Engineer: The target is a bacterial TIGR02450 family Trp-rich protein.

Target sequence: MRQRPRSRITPPRPPRPPNRFSRLKLPGSKWTALQPQNQEKHFVVHDWVETQSEELEIEAIQSHRFYKIHWKALKNADKWQMGWH

Starting antibody Fv, numbered sequentially along each chain: VH: DVQLQESGPSLVKPSQTLSLTCSVTGDVIDNDSWSWIRKFPGNRLEYMGYVNLLGDTNYNPSLKSRISITRDTSKNQYYLDLNSVTTEDTATYYCANALKGYWGQGTLVTVSA VL: DIVLTQSPATLSVTPGNSVSLSCRASQSISDNLHWYQQKSHESPRLLIKYASTLVSGIPSRFSGSGSGTDFTLSINSVETEDFGMYFCQQFSTGVWTFGGGTKLEIK

Here is the predicted structure of the unmutated complex.
């Protein structure tokens, strides 16, 4: 016998589907961090760190800081949105 | 096979504007980041600034009001303007893609009356 | 500005021996550090990206390690073409800076 949920509780949102994109189009692409750190919300992807690397160089536009991320990190739609929003 | 080549004057008088051109061959400049870096007598390197793939610039604060970096994607060139030069601006100037490690040969610019 | 302190200022080595060059940052820069070589009358040559990623075409005797504030460039079995200046460069903040360099010379 399970307890009935409280009627005032908003139902949970369905999981967000992963972001979908072409790896070949990642260089030059624009991204929004949905959980920004250090007030860094908007990013541009420069290029792959090196030939055959799976890591990307990205630039935070506000601070001009550079980061290295694995390309699959951009699939996480809870953390990243394509484009600048 | 990316190549960068600096061009411009080798002698500039104090108070004038130093203007340099970087010509890039073997790649297009509008999808990458392009820098100016200088080497002073005594082997000290100073990063001057860059223009990124979006055309946004980021400058060394020590040069802030004197520097301008621009690009012309139709000519595949980018430029340095350094205003109000003094003898302390005497250096070898390099254009570079610092993220990929491509550098020009460098050009010595002397600031002298 | 983030200050990069390179040591030693000069390192004398007999070809065939191995060496390590140090770069220390005044505050954490994660792994946002490049290593360059510059020989006399040449442009700088990028060796290592992001503290440890060997650039294509650079000999495998070069390697980099470290993160945060302490970084090392290692050269196993130094060859005569390796003599020259070595610079570290950081790009963690919006102001990119270089170290003062280490001169690698023949003993």
């Amino acid at each position: 016998m399970r307890q009935r949920p409280r009627s005032r509780i908003t139902p949970p949102r369905p999981p967000r589907p992963p972001n979908r994109f072409s790896r070949l189009k990642l260089p030059g692409s624009k991204w929004t961090a949905l959980q920004p750190q250090n007030q860094e919300k908007h990013f541009v992807v420069h290029d792959w760190v090196e030939t055959q690397s799976e890591e990307l160089e990205i630039e935070a536009i506000q601070s001009h800081r550079f980061y290295k991320i694995h390309w699959k990190a951009l699939k996480n739609a809870d953390k990243w949105q394509m484009g600048w929003h | 096979d990316v190549q960068l080549q600096e061009s411009g004057p080798s002698l500039v008088k104090p108070s004038q504007t130093l203007s340099l051109t970087c010509s890039v061959t073997g790649d297009v400049i509008d999808n990458d980041s392009w820098s100016w870096i200088r080497k002073f007598p005594g082997n000290r390197l100073e990063y001057m600034g860059y223009v990124n793939l979006l055309g946004d610039t980021n400058y060394n604060p020590s040069l802030k009001s004197r520097i301008s970096i621009t690009r012309d994607t139709s000519k595949n060139q980018y430029y340095l303007d350094l205003n109000s030069v003094t003898t302390e601006d005497t250096a070898t100037y390099y254009c570079a893609n610092a993220l990929k490690g491509y550098w020009g040969q460098g050009t010595l610019v002397t600031v002298s009356a | 500005d983030i200050v990069l302190t390179q040591s030693p200022a000069t390192l004398s080595v007999t070809p065939g021996n191995s060496v390590s060059l140090s770069c220390r940052a005044s505050q954490s820069i994660s792994d946002n550090l490049h290593w360059y070589q510059q020989k006399s009358h040449e442009s700088p040559r990028l060796l290592i990206k992001y503290a440890s990623t060997l650039v294509s075409g650079i000999p495998s005797r070069f390697s980099g390690s470290g993160s945060g504030t302490d970084f090392t460039l290692s050269i196993n079995s130094v060859e005569t073409e390796d003599f020259g200046m070595y610079f570290c460069q950081q790009f963690s903040t919006g102001v990119w800076t270089f170290g003062g360099g280490t001169k690698l010379e023949i003993k």

All structures and effects on binding are computed predictions, not measurements.

What does heavy-chain Ser33Val do?

Analyst: Predicted affinity is essentially unchanged. Serine only grazes target His46, whereas valine rests against both His46 and Phe66. The added nonpolar contact brings no clear benefit, so serine stays.

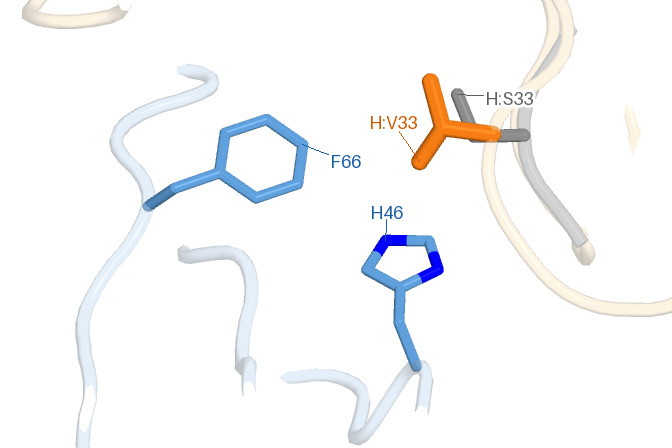
Heavy-chain Ser33Val, with the old side chain gray, the new one orange, and target His46 and Phe66 blue. Only one of the repeated predictions is pictured each time, with dashes for its possible hydrogen bonds; the text counts only contacts that most of the models share.

Engineer: What about heavy-chain Leu99Arg with light-chain Phe91Val and Ser92Leu?

Analyst: The modelled interface holds level, so none is kept. Arg99 trades contact with target His46 for a salt bridge to Glu57. Val91 largely loses target Phe66, while Leu92 lies against target Arg65 and forms a backbone hydrogen bond with Phe66. Gains and losses may cancel.

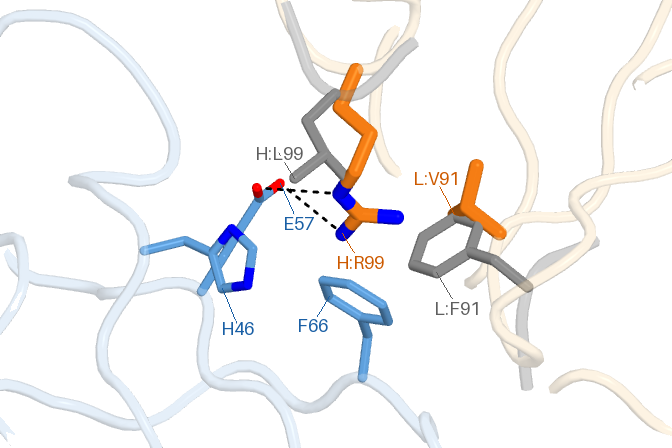
Heavy-chain Leu99Arg and light-chain Phe91Val with target His46, Glu57 and Phe66.

Engineer: And heavy-chain Thr57Leu and Asn58Gln with light-chain Tyr50Glu?

Analyst: Predicted affinity decreases sharply. Both heavy-chain positions meet target His64 much as before. Light-chain Tyr50, in CDR-L2, lies against target Val49, Glu57 and Lys68; glutamate keeps the Lys68 contact but brings negative charge near Glu57. Repulsion is a plausible cause, though this candidate doesn't isolate it.

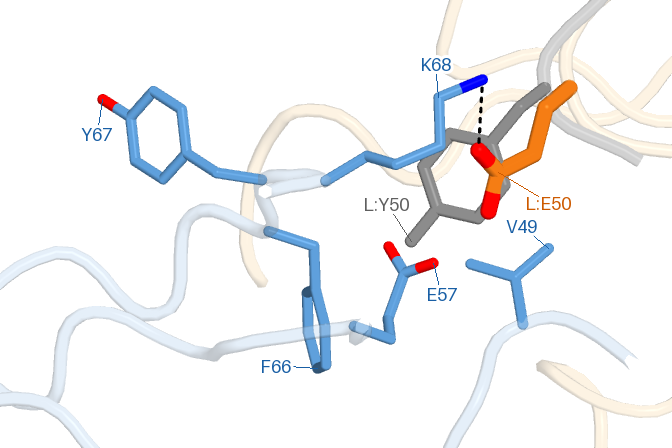
Light-chain Tyr50Glu with target Val49, Glu57 and Lys68.

Engineer: How does light-chain Val95Pro fare?

Analyst: The modelled interface improves, and Pro95 enters the parent sequence. Neither residue makes lasting contact with the target, so contacts don't explain the gain. Proline restricts the backbone and might steady CDR-L3.

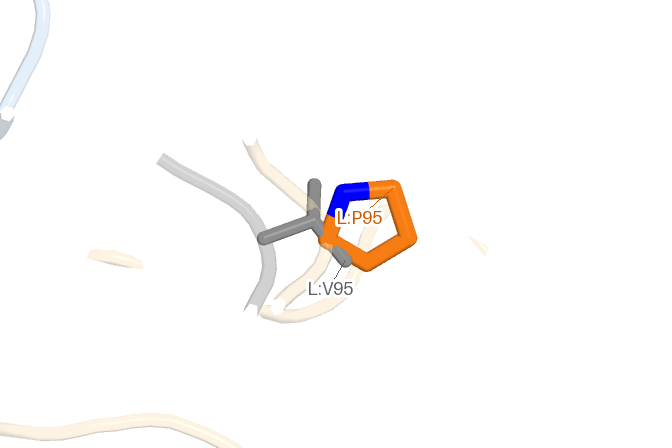
Close-up of light-chain Val95Pro.

Engineer: What happens with heavy-chain Thr57Ile plus light-chain Tyr50Arg and Ser92Lys?

Analyst: Predicted affinity decreases. Ile57 still only brushes target His64, and Lys92 gains hydrogen bonds to the target's Phe66 backbone. Arg50 pairs with target Glu57 but sits near the positive Lys68, so either charge here meets a like-charged neighbour. Light-chain Asn32 and Lys49 also lose hydrogen bonds to the target backbone, which may contribute.

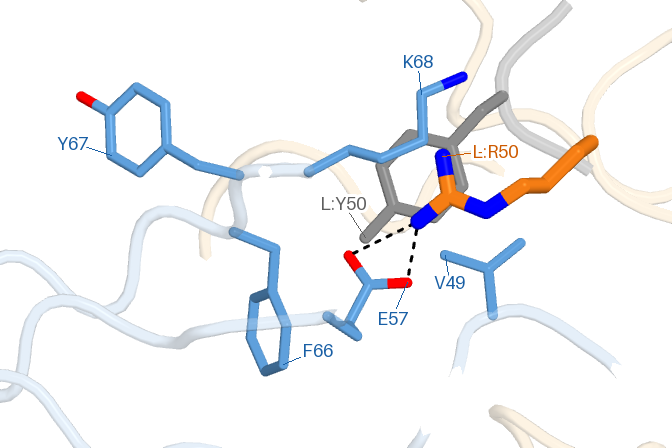
Light-chain Tyr50Arg with target Val49, Glu57 and Lys68.

Engineer: Suppose heavy-chain Lys100His comes with light-chain Asn32Tyr and Tyr50Asp?

Analyst: The modelled interface deteriorates severely. In the parent sequence, Lys100 forms a salt bridge with target Asp47, while Asn32 and Tyr50 hydrogen-bond to the target's Phe66 backbone and Glu57, respectively. All are at risk, but the candidate cannot be placed reliably, so its contacts are unknown.

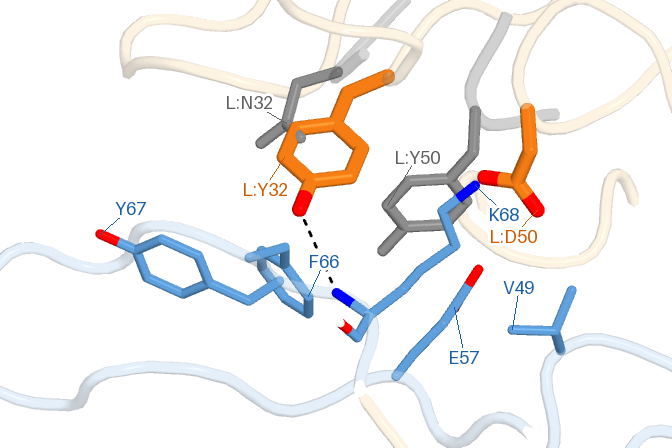
Light-chain Tyr50Asp and Asn32Tyr with target Glu57, Phe66 and Lys68.

Engineer: What about heavy-chain Tyr50Asp and Leu54Tyr with light-chain Leu54Ser?

Analyst: There is a large decrease in predicted affinity. Heavy-chain Tyr50, in CDR-H2, engages target Glu59, His64 and Phe66; aspartate keeps only the His64 hydrogen bond, and heavy-chain Asn52 loses its bond to Glu59. Heavy-chain Tyr54 exchanges target Trp84 for Lys30 and the Gly28 backbone, while light-chain position 54 remains peripheral. Losing the bonds to Glu59 may matter most, but the changes are not separated.

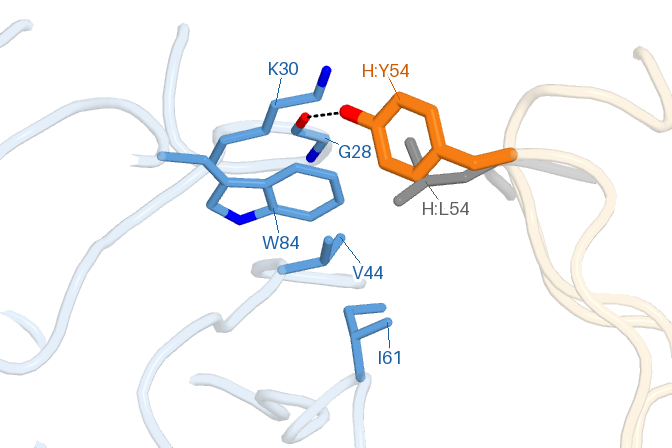
Heavy-chain Leu54Tyr with target Gly28, Lys30, Val44 and Trp84.

Engineer: And light-chain Tyr50Ile alone?

Analyst: Predicted affinity decreases steeply. Isoleucine lacks tyrosine's ring and cannot supply its hydrogen bond to target Glu57. This parent sequence may depend on those features, though there is no dependable binding geometry to confirm it.

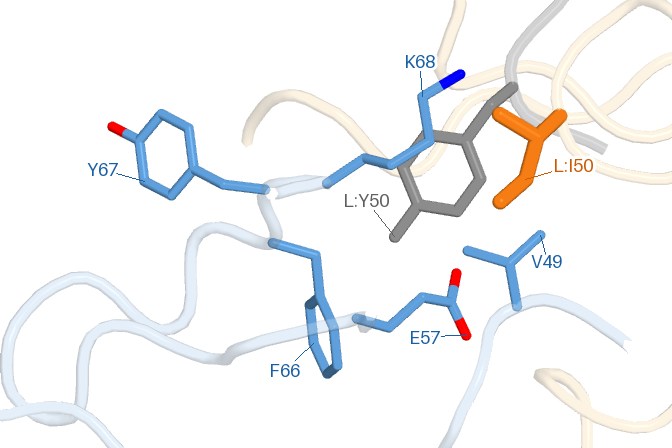
Light-chain Tyr50Ile with target Val49, Glu57, Phe66 and Lys68.

Engineer: What does light-chain Val55Leu give?

Analyst: Predicted affinity increases, and Leu55 joins the parent sequence. Both side chains at this CDR-L2 position merely skim target Glu50, so the contacts leave the gain unexplained.

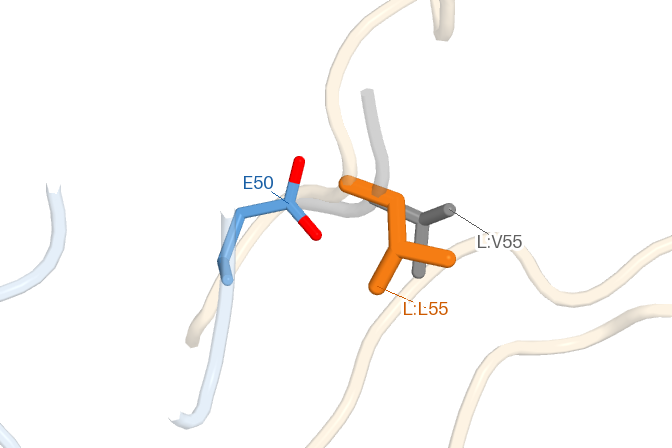
Light-chain Val55Leu beside target Glu50.

Engineer: How about light-chain Lys49Thr, in the framework?

Analyst: The modelled interface deteriorates greatly. Lysine hydrogen-bonds to the target's Val49 backbone and forms a salt bridge with Glu57. Threonine makes neither, presumably because it is short and uncharged. Light-chain Phe91 also loses contact with target Phe66.

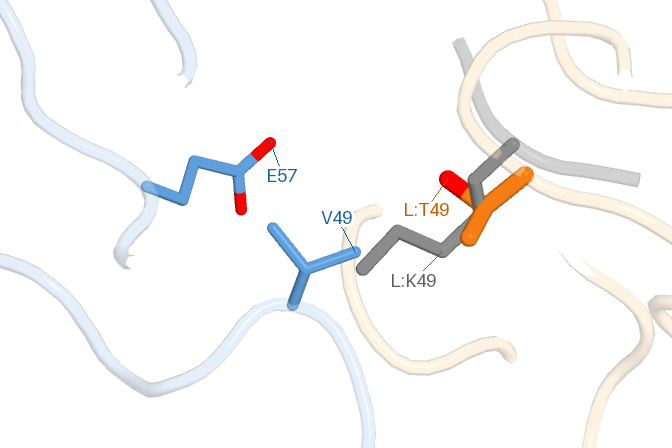
Light-chain Lys49Thr with target Val49 and Glu57.

Engineer: What comes of heavy-chain Asn31Lys with light-chain Phe91Arg and Ser92Gly?

Analyst: The modelled interface improves, and all three are carried forward. Heavy-chain position 31 has no stable target contact before or after. Arg91 gives up phenylalanine's packing against target Phe66, only grazing it and Glu57, while Gly92, like serine, brushes target Arg65. Heavy-chain Ser33 gains a hydrogen bond to target His46, which may help, but no single change can take the credit.

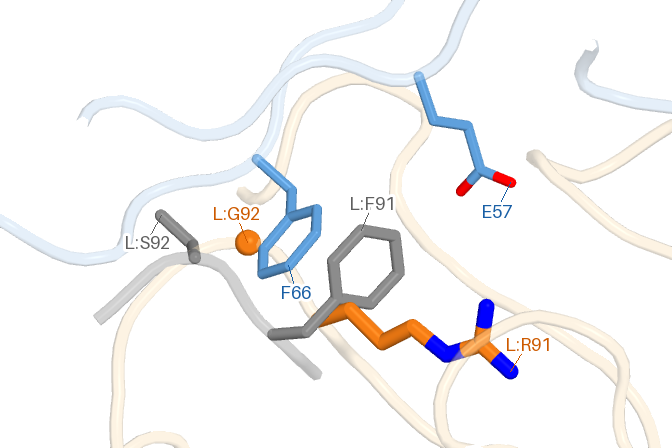
Light-chain Phe91Arg and Ser92Gly with target Glu57 and Phe66.

Engineer: And light-chain Asp31Trp, Tyr50Gln and Arg91Lys together?

Analyst: Predicted affinity decreases for this candidate. Trp31 lies against target Tyr67 and Lys68 but forfeits aspartate's salt bridge to Lys68. Gln50 still hydrogen-bonds to target Glu57 without packing against it, and Lys91 no longer reaches that residue. These losses may outweigh the surface that tryptophan adds.

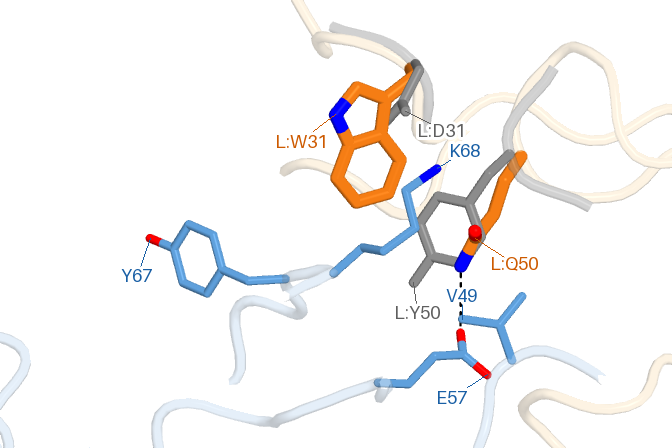
Light-chain Tyr50Gln and Asp31Trp with target Val49, Glu57, Tyr67 and Lys68.

Engineer: What does light-chain Tyr50Ile do in the current parent sequence?

Analyst: Predicted affinity stays about the same this time, and tyrosine is retained. Isoleucine loses the hydrogen bond but still fits against target Val49, Glu57 and Lys68, and light-chain Thr53 gains contact with Val49. The changes adopted since the earlier attempt apparently make isoleucine tolerable, so a substitution's effect can depend on its background.

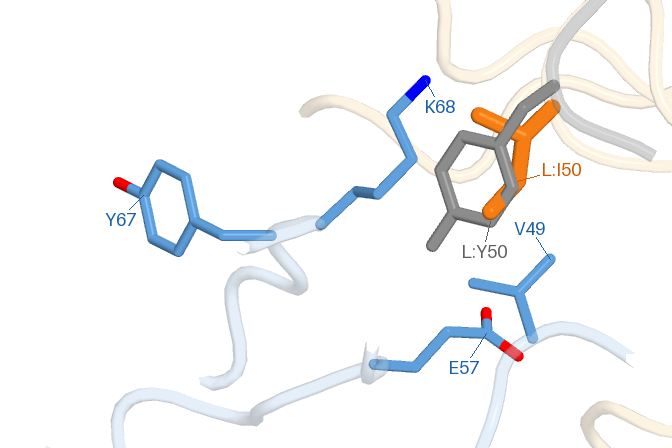
Light-chain Tyr50Ile with target Val49, Glu57, Tyr67 and Lys68.

Engineer: What about the reversion, light-chain Gly92Ser?

Analyst: It leaves the modelled interface much as it is, and glycine stays. Either residue makes only glancing contact with target Arg65. This suggests that glycine is not essential to the earlier three-change gain.

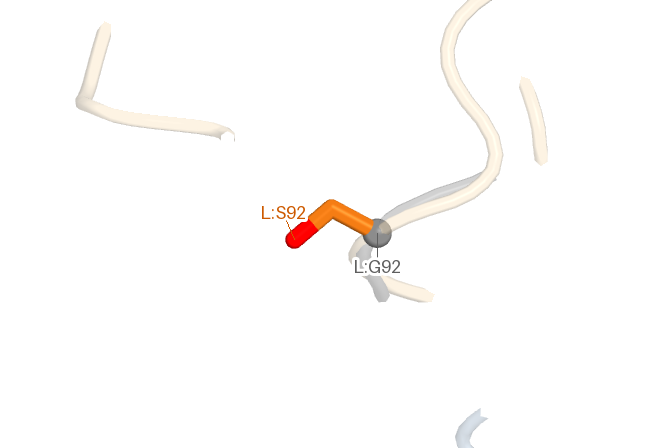
Close-up of light-chain Gly92Ser.

Engineer: How does heavy-chain Tyr50Trp fare with light-chain Lys49Thr and Leu55Asn?

Analyst: The modelled interface deteriorates sharply. Trp50 contacts target His64 and Phe66 but drops the hydrogen bond to Glu59. Thr49 again loses lysine's bonds to target Val49 and Glu57, and Asn55 stays at the fringe of target Glu50. Light-chain Arg91 gains a salt bridge to Glu57 without rescuing the candidate. Lys49Thr is very costly alone in an earlier parent sequence, so the other changes are hard to judge.

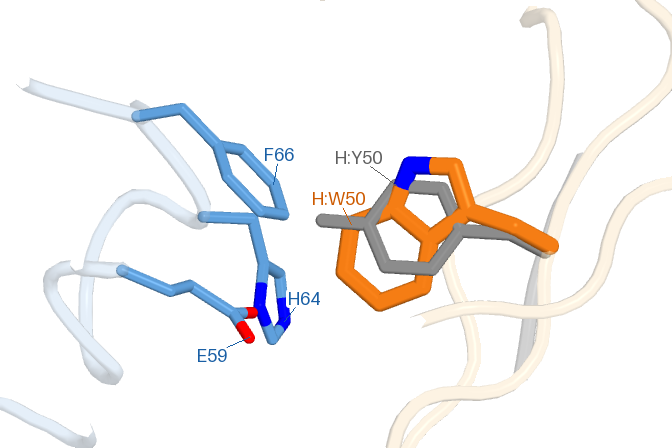
Heavy-chain Tyr50Trp with target Glu59, His64 and Phe66.

Engineer: And light-chain Tyr50Ala?

Analyst: With alanine, predicted affinity decreases. It loses tyrosine's contacts with target Val49 and Glu57 and scarcely reaches Lys68. Since this parent sequence tolerates isoleucine, filling that space probably matters more here than the hydrogen bond.

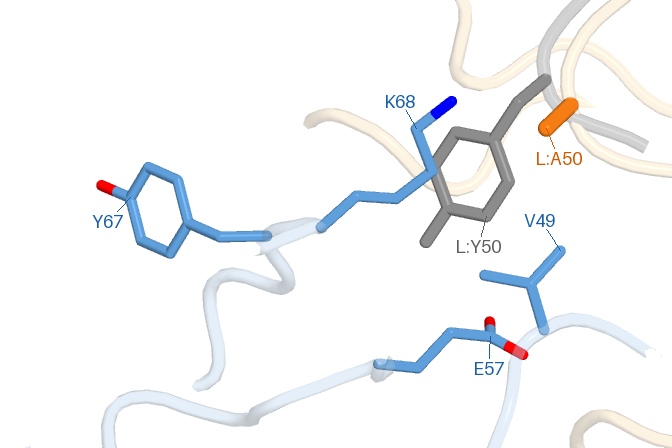
Light-chain Tyr50Ala with target Val49, Glu57 and Lys68.

Engineer: Which design is best overall?

Analyst: The one carrying heavy-chain Asn31Lys and light-chain Val55Leu, Phe91Arg, Ser92Gly and Val95Pro. Its predicted affinity increases greatly over the start, and its interface is modelled with confidence.

Final design: VH: DVQLQESGPSLVKPSQTLSLTCSVTGDVIDKDSWSWIRKFPGNRLEYMGYVNLLGDTNYNPSLKSRISITRDTSKNQYYLDLNSVTTEDTATYYCANALKGYWGQGTLVTVSA VL: DIVLTQSPATLSVTPGNSVSLSCRASQSISDNLHWYQQKSHESPRLLIKYASTLLSGIPSRFSGSGSGTDFTLSINSVETEDFGMYFCQQRGTGPWTFGGGTKLEIK

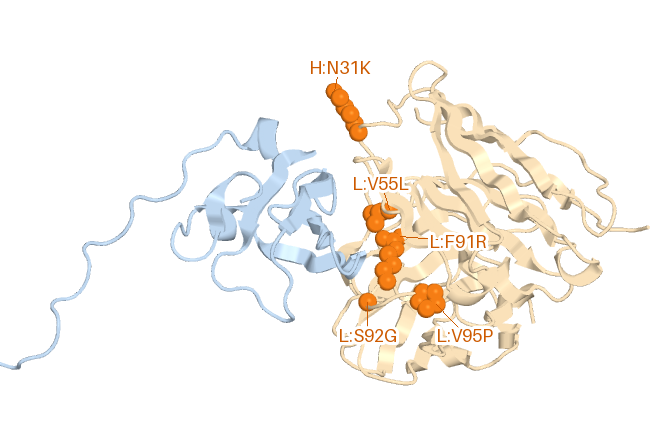
The final complex, with the target pale blue, the binder pale orange and the changed side chains as orange spheres.

Engineer: What does this target want from a binder?

Analyst: In the light chain, the predictions favor a long, positive Lys49 reaching target Val49 and Glu57, and a bulky, neutral residue at position 50 between target Glu57 and Lys68. Tyrosine is the safest choice there, as isoleucine works in only one background. Light-chain Asp31 pairs with target Lys68, and light-chain Trp96 lies against target Phe66.

In the heavy chain, the favored design has Tyr50 and Asn52 hydrogen-bonding to target Glu59, Ser33 to target His46, and Lys100 pairing with target Asp47. Its Leu53, Leu54 and Leu99 together cover target Val44, His46, Phe66 and Trp84. These roles rest mostly on modelled contacts rather than isolated changes.

The predictions argue against shortening light-chain Lys49 or shrinking light-chain Tyr50. Combined changes also caution against charge at light-chain position 50 and against trading salt bridges or hydrogen bonds for bulk. They favor preserving those central interactions and varying nearby loop positions, since every retained change leaves a side chain with little or no direct target contact.